Q: What is the target, and where does the binder sit on it?

A: It is an MmcQ-like protein from Rhodanobacteraceae. A 76-residue minibinder is modelled against a site of strands, loops and helices that mixes aromatic and methionine side chains with charged ones.

Q: Here is the target sequence: MTSKQAHGLTAIQLDALCGKWPGVTRDIKWGADLVFSVGGKMFAVTPSDGSEGGRLSCKVADERFLELTDQPGVIPAPYMARAHWISITEPRRFSTAELEMFILDAYILVRAKLTKKLQAQLGELPTWKAKK

And here is the starting binder: MEFSDLYDDYDEDDVVRFFREKLRKKNPDAADISDEAIRAYIRKNFSEYEEVLYFLRWRFEKAFPRLFAEIRALNR

A model of the two together, with the target as the first chain:
Amino acid sequence: MTSKQAHGLTAIQLDALCGKWPGVTRDIKWGADLVFSVGGKMFAVTPSDGSEGGRLSCKVADERFLELTDQPGVIPAPYMARAHWISITEPRRFSTAELEMFILDAYILVRAKLTKKLQAQLGELPTWKAKK
Amino acid sequence: MEFSDLYDDYDEDDVVRFFREKLRKKNPDAADISDEAIRAYIRKNFSEYEEVLYFLRWRFEKAFPRLFAEIRALNR
Repeated sequence: MTSKQAHGLTAIQLDALCGKWPGVTRDIKWGADLVFSVGGKMFAVTPSDGSEGGRLSCKVADERFLELTDQPGVIPAPYMARAHWISITEPRRFSTAELEMFILDAYILVRAKLTKKLQAQLGELPTWKAKK
Repeated sequence: MEFSDLYDDYDEDDVVRFFREKLRKKNPDAADISDEAIRAYIRKNFSEYEEVLYFLRWRFEKAFPRLFAEIRALNR
């Protein structure tokens, strides 16, 4: 019984959230990071062992990038700023629901940039529902 | 799926340039490393270009000793 997690999303929570979404693959990369991808393009990355405070990196909407990176605990990815990736270095500053929405939004954004053929193969978009 | 079949905000030349800059700052002996060796390393170890950029920001420093030896081996 819990309706909310204390801080950040664990690997188990991330798998439960997005692991079954259409076209999602999960890999441990370079021995250190849990990477979630759709159609071969990553949308969320976190240290595989929960280290570094549970830091979560993901793609965000172009129009939200400056607002989000102006907050404490959220930074632009230096090489990835042109692609509007952020790193949430202090995920405890967000509720579990807010972190889950970051992941869903990232999935939708990356999926929308895949080829139309690939998008058609994936079917319906997942929806986020508030937990009771 | 090939790198070239995916959408990308960056091309391979961008990614190779960022990679070379990191190598050069870390070890001046990297001047001997060809762009072709860097491309080969990227294609062998990553699935798409944004993975490389994440790696350069967050993992490069810890990985460097093994990474440099591997890239030098590809330089032949």

How are mutations judged?

A: Each step is compared with the parent sequence, meaning the best design so far. All structures and outcomes are computed predictions, and none has been confirmed by experiment.

Q: The first step is p.Ser47Asp. In a binder loop, Ser47 hydrogen-bonds to target Lys29. What happens?

A: Computed binding goes down sharply, and the binder can no longer be placed reliably. An aspartate near a lysine looks reasonable, so the contacts don't explain this. Ser47 stays.

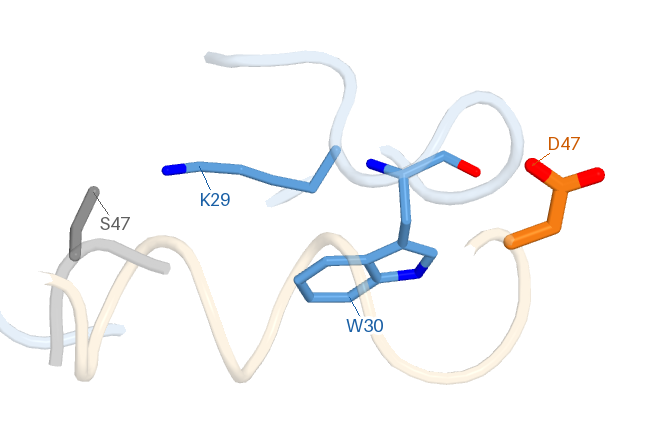
The p.Ser47Asp variant is laid onto the earlier pose near target Lys29 and Trp30, with the old side chain gray, the new one orange and target residues blue. These views use one predicted model apiece and draw its polar contacts as dashes; the text goes by what most predictions agree on, which may be fewer bonds.

Q: What about p.Arg57Gly? In binder helix 4, Arg57 rests against target Pro78 and Tyr79.

A: It is far superior by the score and becomes the parent sequence. Gly57 only grazes those residues, but neighbouring binder Trp58 gains contact with target Pro78 and Ser87, including a hydrogen bond to the serine. Binder Tyr10 loses its bond to the backbone of target Ala83. Removing the long arginine may let the tryptophan settle in.

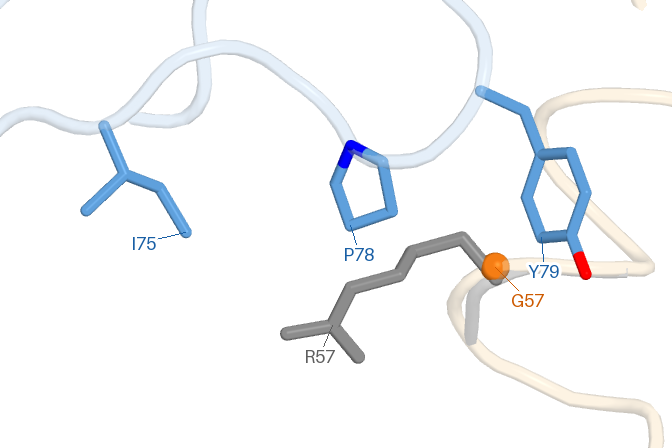
The p.Arg57Gly mutation is shown with target Ile75, Pro78 and Tyr79.

Q: Binder Trp58 now touches target Arg55, Ile75, Pro78 and Ser87. How does p.Trp58Phe fare?

A: Computed binding is essentially unchanged, so Trp58 remains. Phenylalanine keeps target Arg55 and Pro78 while losing Ile75 and Ser87, which suggests that an aromatic face matters more than the hydrogen bond.

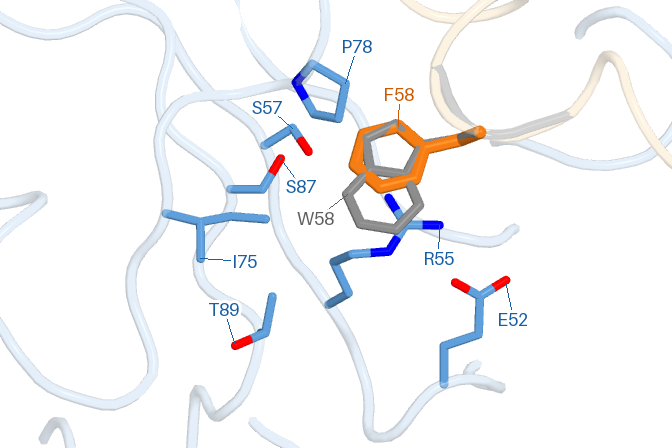
Target Arg55, Ile75, Pro78 and Ser87 are drawn around p.Trp58Phe.

Q: Binder loop residue Glu48 forms a salt bridge with target Lys41 and a hydrogen bond to the Met42 backbone. What does p.Glu48Ser do?

A: The two are about level by the score, and Glu48 is retained. Serine gives up both interactions and just brushes target Gly40, while binder Glu50 picks up target Met42. That may compensate, or the salt bridge may be worth little.

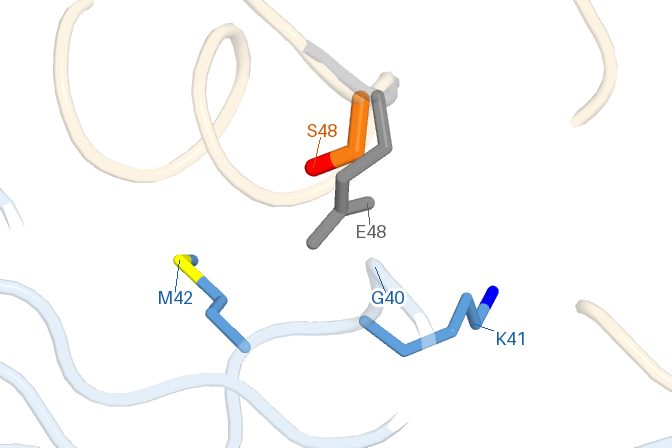
The p.Glu48Ser mutation appears beside target Gly40, Lys41 and Met42.

Q: Next is p.Tyr54Arg, in helix 4. Binder Tyr54 lies against target Trp30, Asp33, Val45 and Ser57, with hydrogen bonds to Asp33 and Arg55.

A: The variant is far inferior by the score and is dropped. No dependable pose emerges. This partly nonpolar pocket probably accommodates a ring much better than a flexible, charged chain.

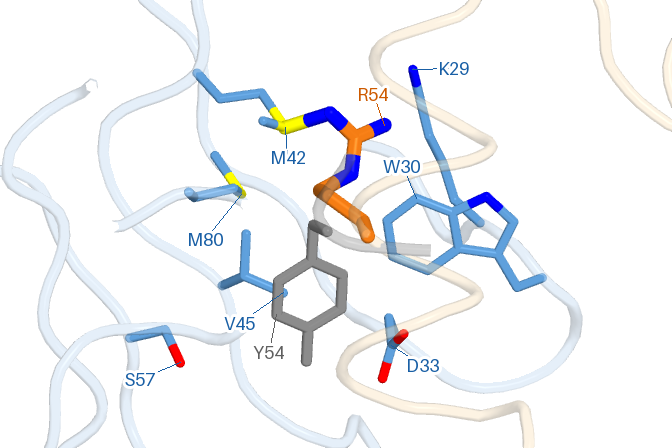
Target Trp30, Asp33, Val45 and Ser57 surround p.Tyr54Arg.

Q: And p.Asp14Glu, in helix 1? Binder Asp14 pairs with target Arg82 in the starting design but has no steady contact in the parent sequence.

A: Computed binding goes up, and the mutation is carried forward. Glu14 forms a salt bridge with target Arg82. The extra methylene likely brings the same charge within easier reach.

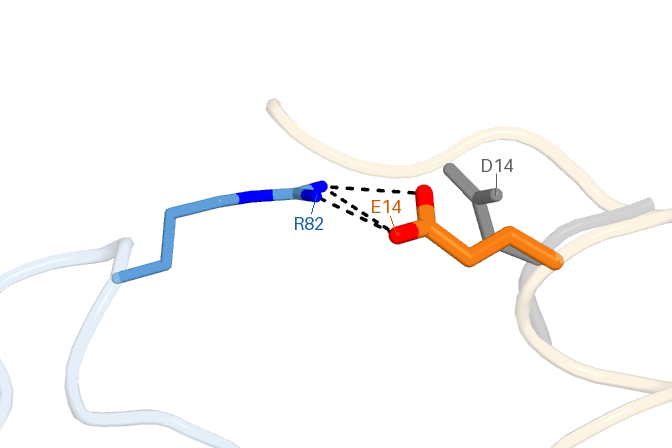
The p.Asp14Glu mutation is shown with target Arg82.

Q: Then comes p.Phe46Gln/p.Leu56Asn. Binder Phe46, in a loop, touches target Trp30, and binder Leu56, in helix 4, touches target Tyr79.

A: Computed binding goes down steeply, and neither is kept. The binder's placement becomes uncertain. Both mutations put polar amides where nonpolar groups meet aromatic rings, a plausible cost, though their shares can't be separated.

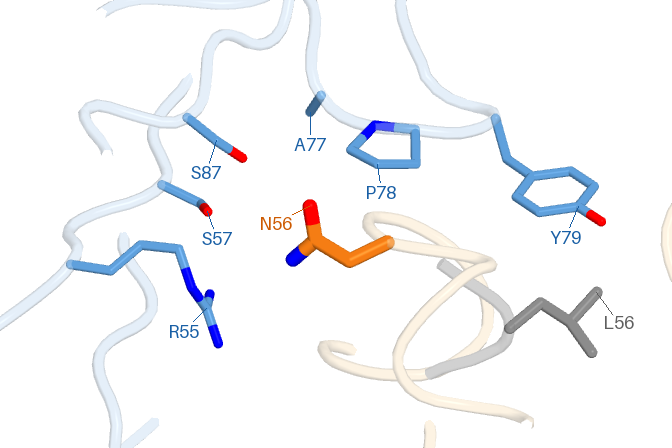
The variant carrying p.Leu56Asn is laid onto the earlier pose near target Ala77, Pro78 and Tyr79.

Q: Binder loop residue Asp9 has a salt bridge to target Lys113 and a backbone hydrogen bond to target Arg82. What follows from p.Asp9Asn?

A: Little changes by the score, so Asp9 stays. Asparagine keeps the backbone bond and touches target Ala83 but loses the salt bridge. The charge seems dispensable here.

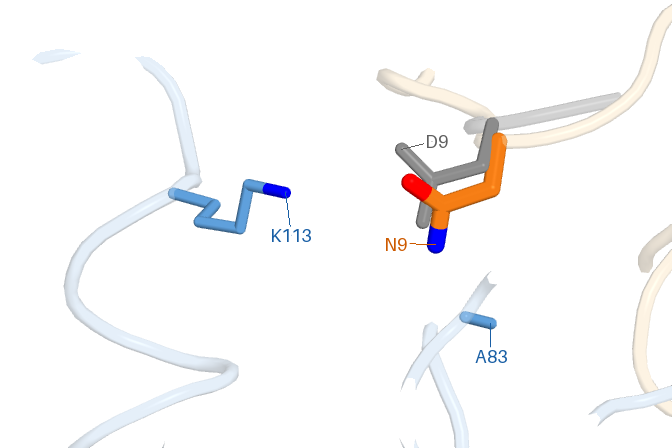
Target Ala83 and Lys113 are drawn with p.Asp9Asn.

Q: How about p.Tyr7Phe/p.Trp58Arg? Binder Tyr7, in a loop, contacts target Lys41, Lys113 and Leu114, while Trp58 covers target Arg55, Ile75, Pro78 and Ser87.

A: This pair is inferior by the score and is set aside. Phe7 retains only target Lys113. Arg58 forms a salt bridge with target Glu52 but lies against the like-charged target Arg55, which loses its hydrogen bond from binder Tyr54. Either mutation could be responsible.

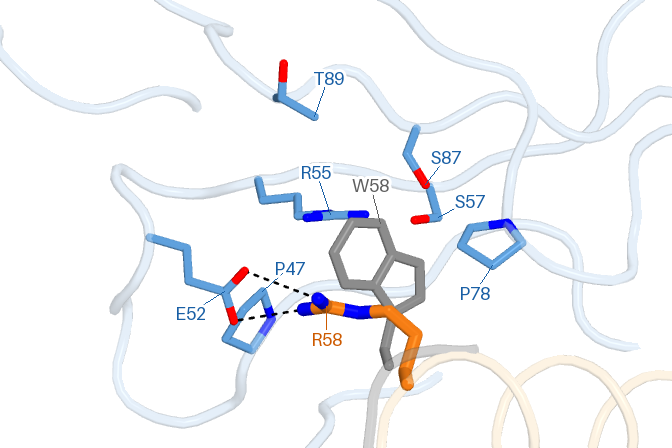
The p.Trp58Arg mutation appears with target Glu52, Arg55, Pro78 and Ser87.

Q: What if p.Trp58Lys alone replaces that ring on the same patch?

A: Computed binding goes down, leaving the parent sequence in place. Lysine also pairs with target Glu52 beside target Arg55. The Ile75, Pro78 and Ser87 contacts disappear, as does binder Tyr54's bond to that arginine. A salt bridge apparently can't repay lost packing and nearby repulsion.

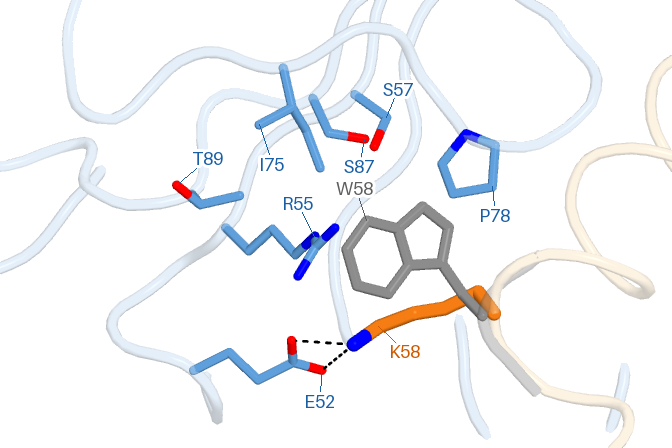
Target Glu52, Arg55, Ile75 and Pro78 frame p.Trp58Lys.

Q: Now p.Leu6Gln/p.Glu50Asn. Binder loop residue Leu6 leans on target Lys41. Glu50, in helix 4, has a salt bridge to that lysine and touches target Met80.

A: The result is superior by the score, and both join the parent sequence. Gln6 keeps target Lys41, adds Leu114 and hydrogen-bonds to the Thr115 backbone. Asn50 still touches target Met80, though binder positions 8 and 50 both lose salt bridges to Lys41. The new hydrogen bond may help, but this step isolates neither mutation.

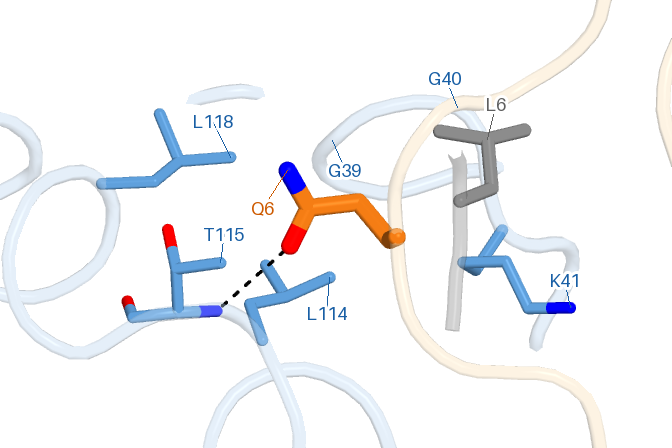
The p.Leu6Gln mutation is shown with target Lys41, Leu114 and Thr115.

Q: What of p.Tyr10Gln/p.Asn50Phe? Binder Tyr10, in a loop, lies on target Arg82 and Ala83 and bonds to the backbones of Tyr79 and Ala83. Binder Asn50 meets target Met80.

A: Computed binding goes down a long way, and both are discarded. There is no trustworthy pose to inspect. Losing tyrosine's ring and hydroxyl could be the cause, as could crowding from phenylalanine.

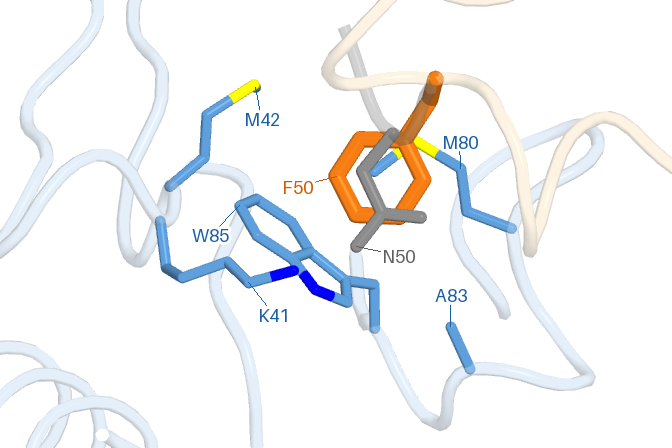
Target Lys41, Met42, Met80 and Trp85 are drawn around p.Asn50Phe.

Q: And p.Gln6Glu/p.Glu48Asp? Binder Gln6 contacts target Lys41, Leu114 and Thr115, and binder Glu48 engages target Lys41 and Met42.

A: By the score it is inferior, so neither is adopted. Glu6 has no lasting contact, and Asp48 keeps the bond to target Met42 but lacks the salt bridge. Since serine is tolerated at binder position 48, suspicion leans toward Glu6, whose side chain can't donate a hydrogen bond as glutamine's can.

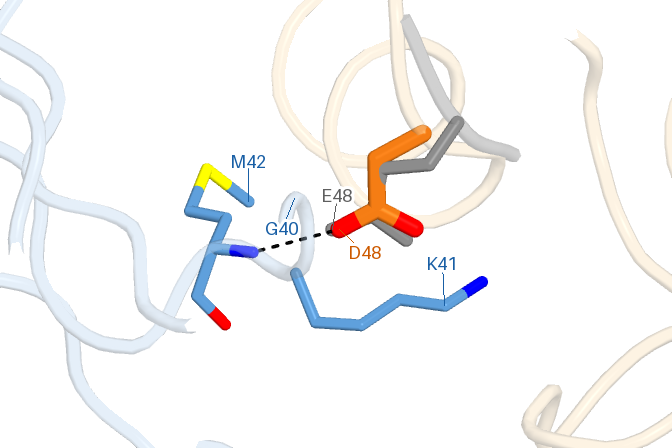
The p.Glu48Asp mutation appears beside target Gly40, Lys41 and Met42.

Q: In helix 4, binder Phe55 and Arg59 both touch target Trp30. Arg59 also meets target Ala32 and forms salt bridges with Asp33 and Glu52, close to target Arg55. What does p.Phe55Arg/p.Arg59Tyr give?

A: It is far inferior by the score, and the parent sequence stands. The binder's new arginine touches target Trp30 and bonds to its backbone, while Tyr59 hydrogen-bonds to target Glu52 and Arg55. These probably fail to replace an aromatic contact and two salt bridges.

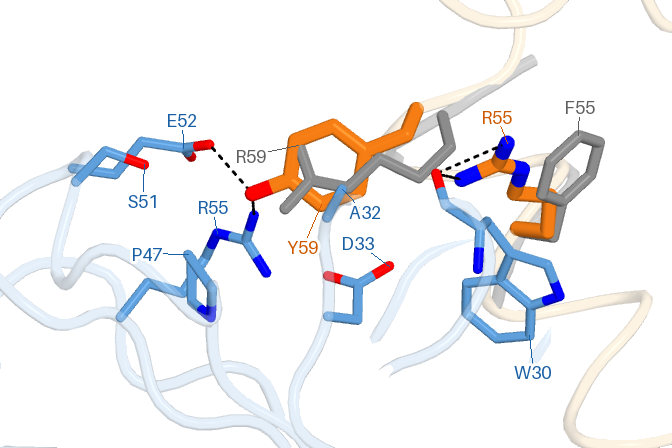
The p.Phe55Arg/p.Arg59Tyr pair is shown with target Trp30, Asp33, Glu52 and Arg55.

Q: Next, p.Ser47Asp/p.Trp58Arg replaces the binder serine bonded to target Lys29 and the tryptophan on target Arg55, Ile75, Pro78 and Ser87.

A: Computed binding goes down, and the pair is dropped. Asp47 forms a salt bridge with target Lys29, and Arg58 again pairs with target Glu52 beside Arg55, plausibly with the same drawbacks as lysine. The contacts don't explain why the fall is milder than with p.Ser47Asp alone, though the parent sequence differs.

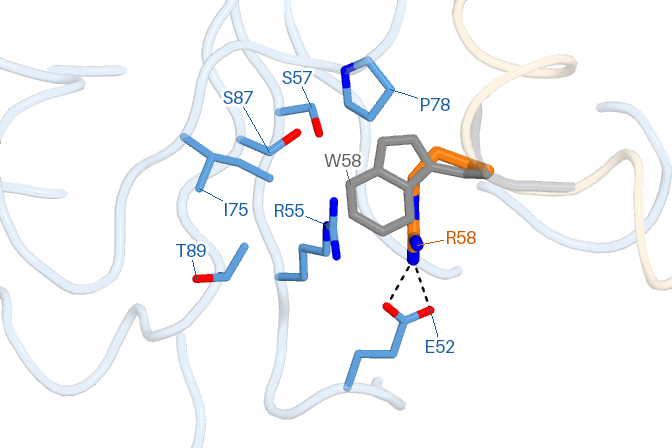
Target Glu52, Arg55, Ile75 and Ser87 surround p.Trp58Arg.

Q: Binder Asn50 touches target Met80. What happens when p.Asn50Glu restores the starting residue?

A: The reversal is inferior by the score, so Asn50 stays. Glu50 still touches target Met80, but binder Gln6 loses its hold on target Lys41, Leu114 and Thr115. Asn50 thus appears to matter in this background, perhaps by indirectly letting the Gln6 loop settle.

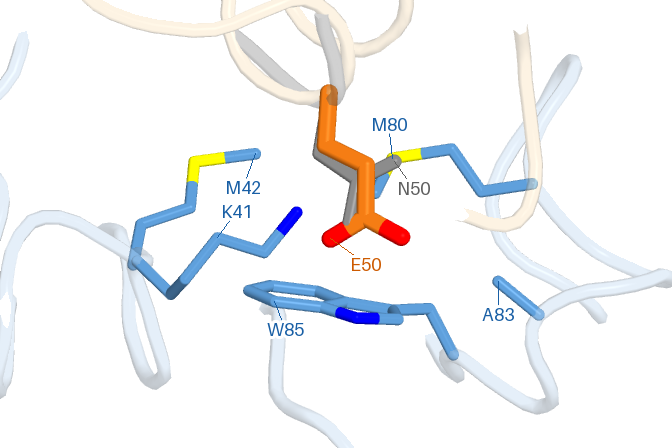
The p.Asn50Glu mutation is drawn with target Lys41, Met42 and Met80.

Q: How does p.Lys22Ile/p.Tyr54Leu do? Binder Lys22, in helix 1, rests on target Tyr79. Binder Tyr54 sits by target Trp30, Val45 and Ser57, bonding to Asp33 and Arg55.

A: Computed binding goes down, and neither is retained. Ile22 keeps target Tyr79. Leu54 touches target Trp30, Met42, Val45, Ser57, Met80 and Trp85 but makes neither hydrogen bond. That loss is a likely cause, although Ile22 may contribute.

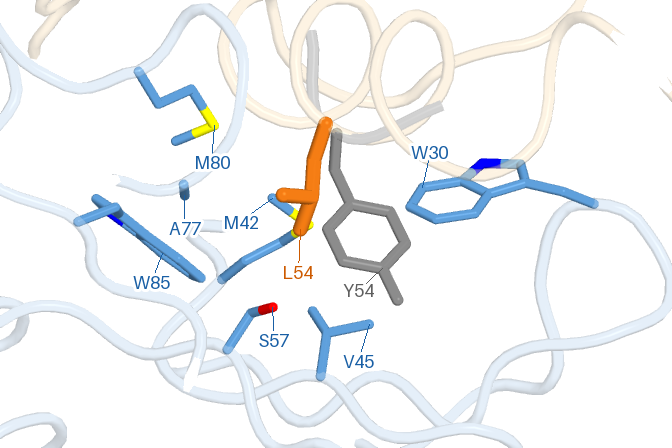
Target Trp30, Met42, Val45, Met80 and Trp85 frame p.Tyr54Leu.

Q: And p.Glu48Gln/p.Trp58Arg? Binder Glu48 holds target Lys41 and the Met42 backbone, and Trp58 still covers target Arg55, Ile75, Pro78 and Ser87.

A: This variant is inferior by the score and isn't kept. Gln48 loses the salt bridge but bonds to the backbones of target Gly40 and Met42. Arg58 again meets target Glu52 and Arg55, and binder Tyr54 loses its bond to the latter. The resemblance to p.Trp58Lys points toward position 58.

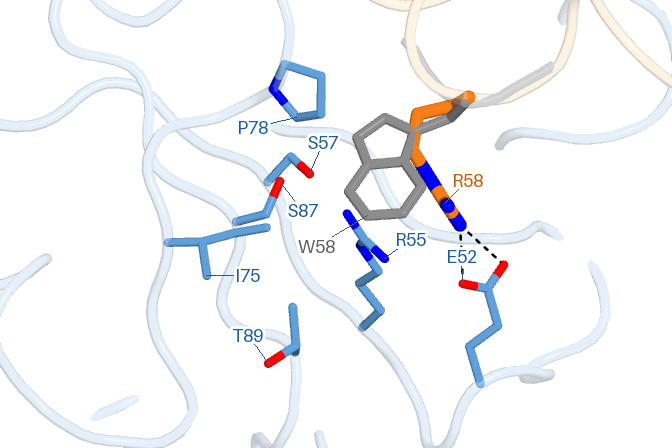
The p.Trp58Arg mutation appears among target Glu52, Arg55, Pro78 and Ser87.

Q: Which design is best overall?

A: The one carrying p.Leu6Gln/p.Asp14Glu/p.Glu50Asn/p.Arg57Gly. It is far superior to the start by the score, and its interface is predicted with confidence.

Its sequence is: MEFSDQYDDYDEDEVVRFFREKLRKKNPDAADISDEAIRAYIRKNFSEYNEVLYFLGWRFEKAFPRLFAEIRALNR

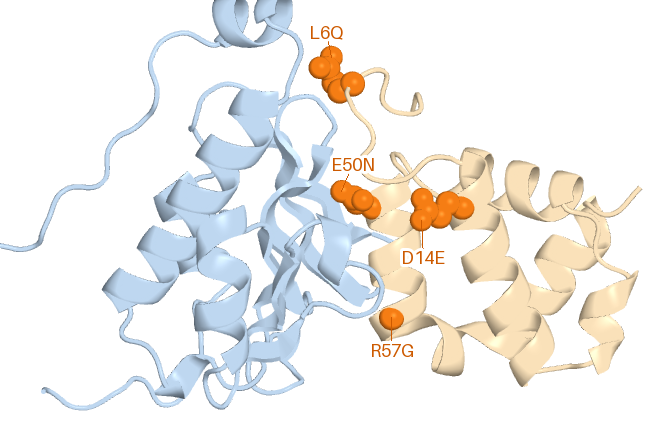
The whole final complex has the target in pale blue and the binder in pale orange, with side chains that differ from the start as orange spheres.

Q: So what does this target want from a binder?

A: The predictions favor an interface built on binder helix 4. They prefer Tyr54, with a ring for target Trp30 and Val45 and hydrogen bonds to Asp33 and Arg55. At binder position 58 they favor an aromatic, tryptophan or phenylalanine, with glycine rather than arginine beside it at 57. They also favor neutral Asn50 alongside Gln6, and glutamate at 14 to reach target Arg82.

Paired mutations suggest, less firmly, keeping binder Phe46 and Phe55 on target Trp30, binder Tyr10 and Leu56 near target Tyr79, and binder Arg59 by target Asp33 and Glu52. The charges at binder positions 9 and 48 seem optional.

The predictions disfavor positive charge at binder positions 54 and 58, and aspartate at 47. At position 58 especially, a new salt bridge looks a poor trade for aromatic packing.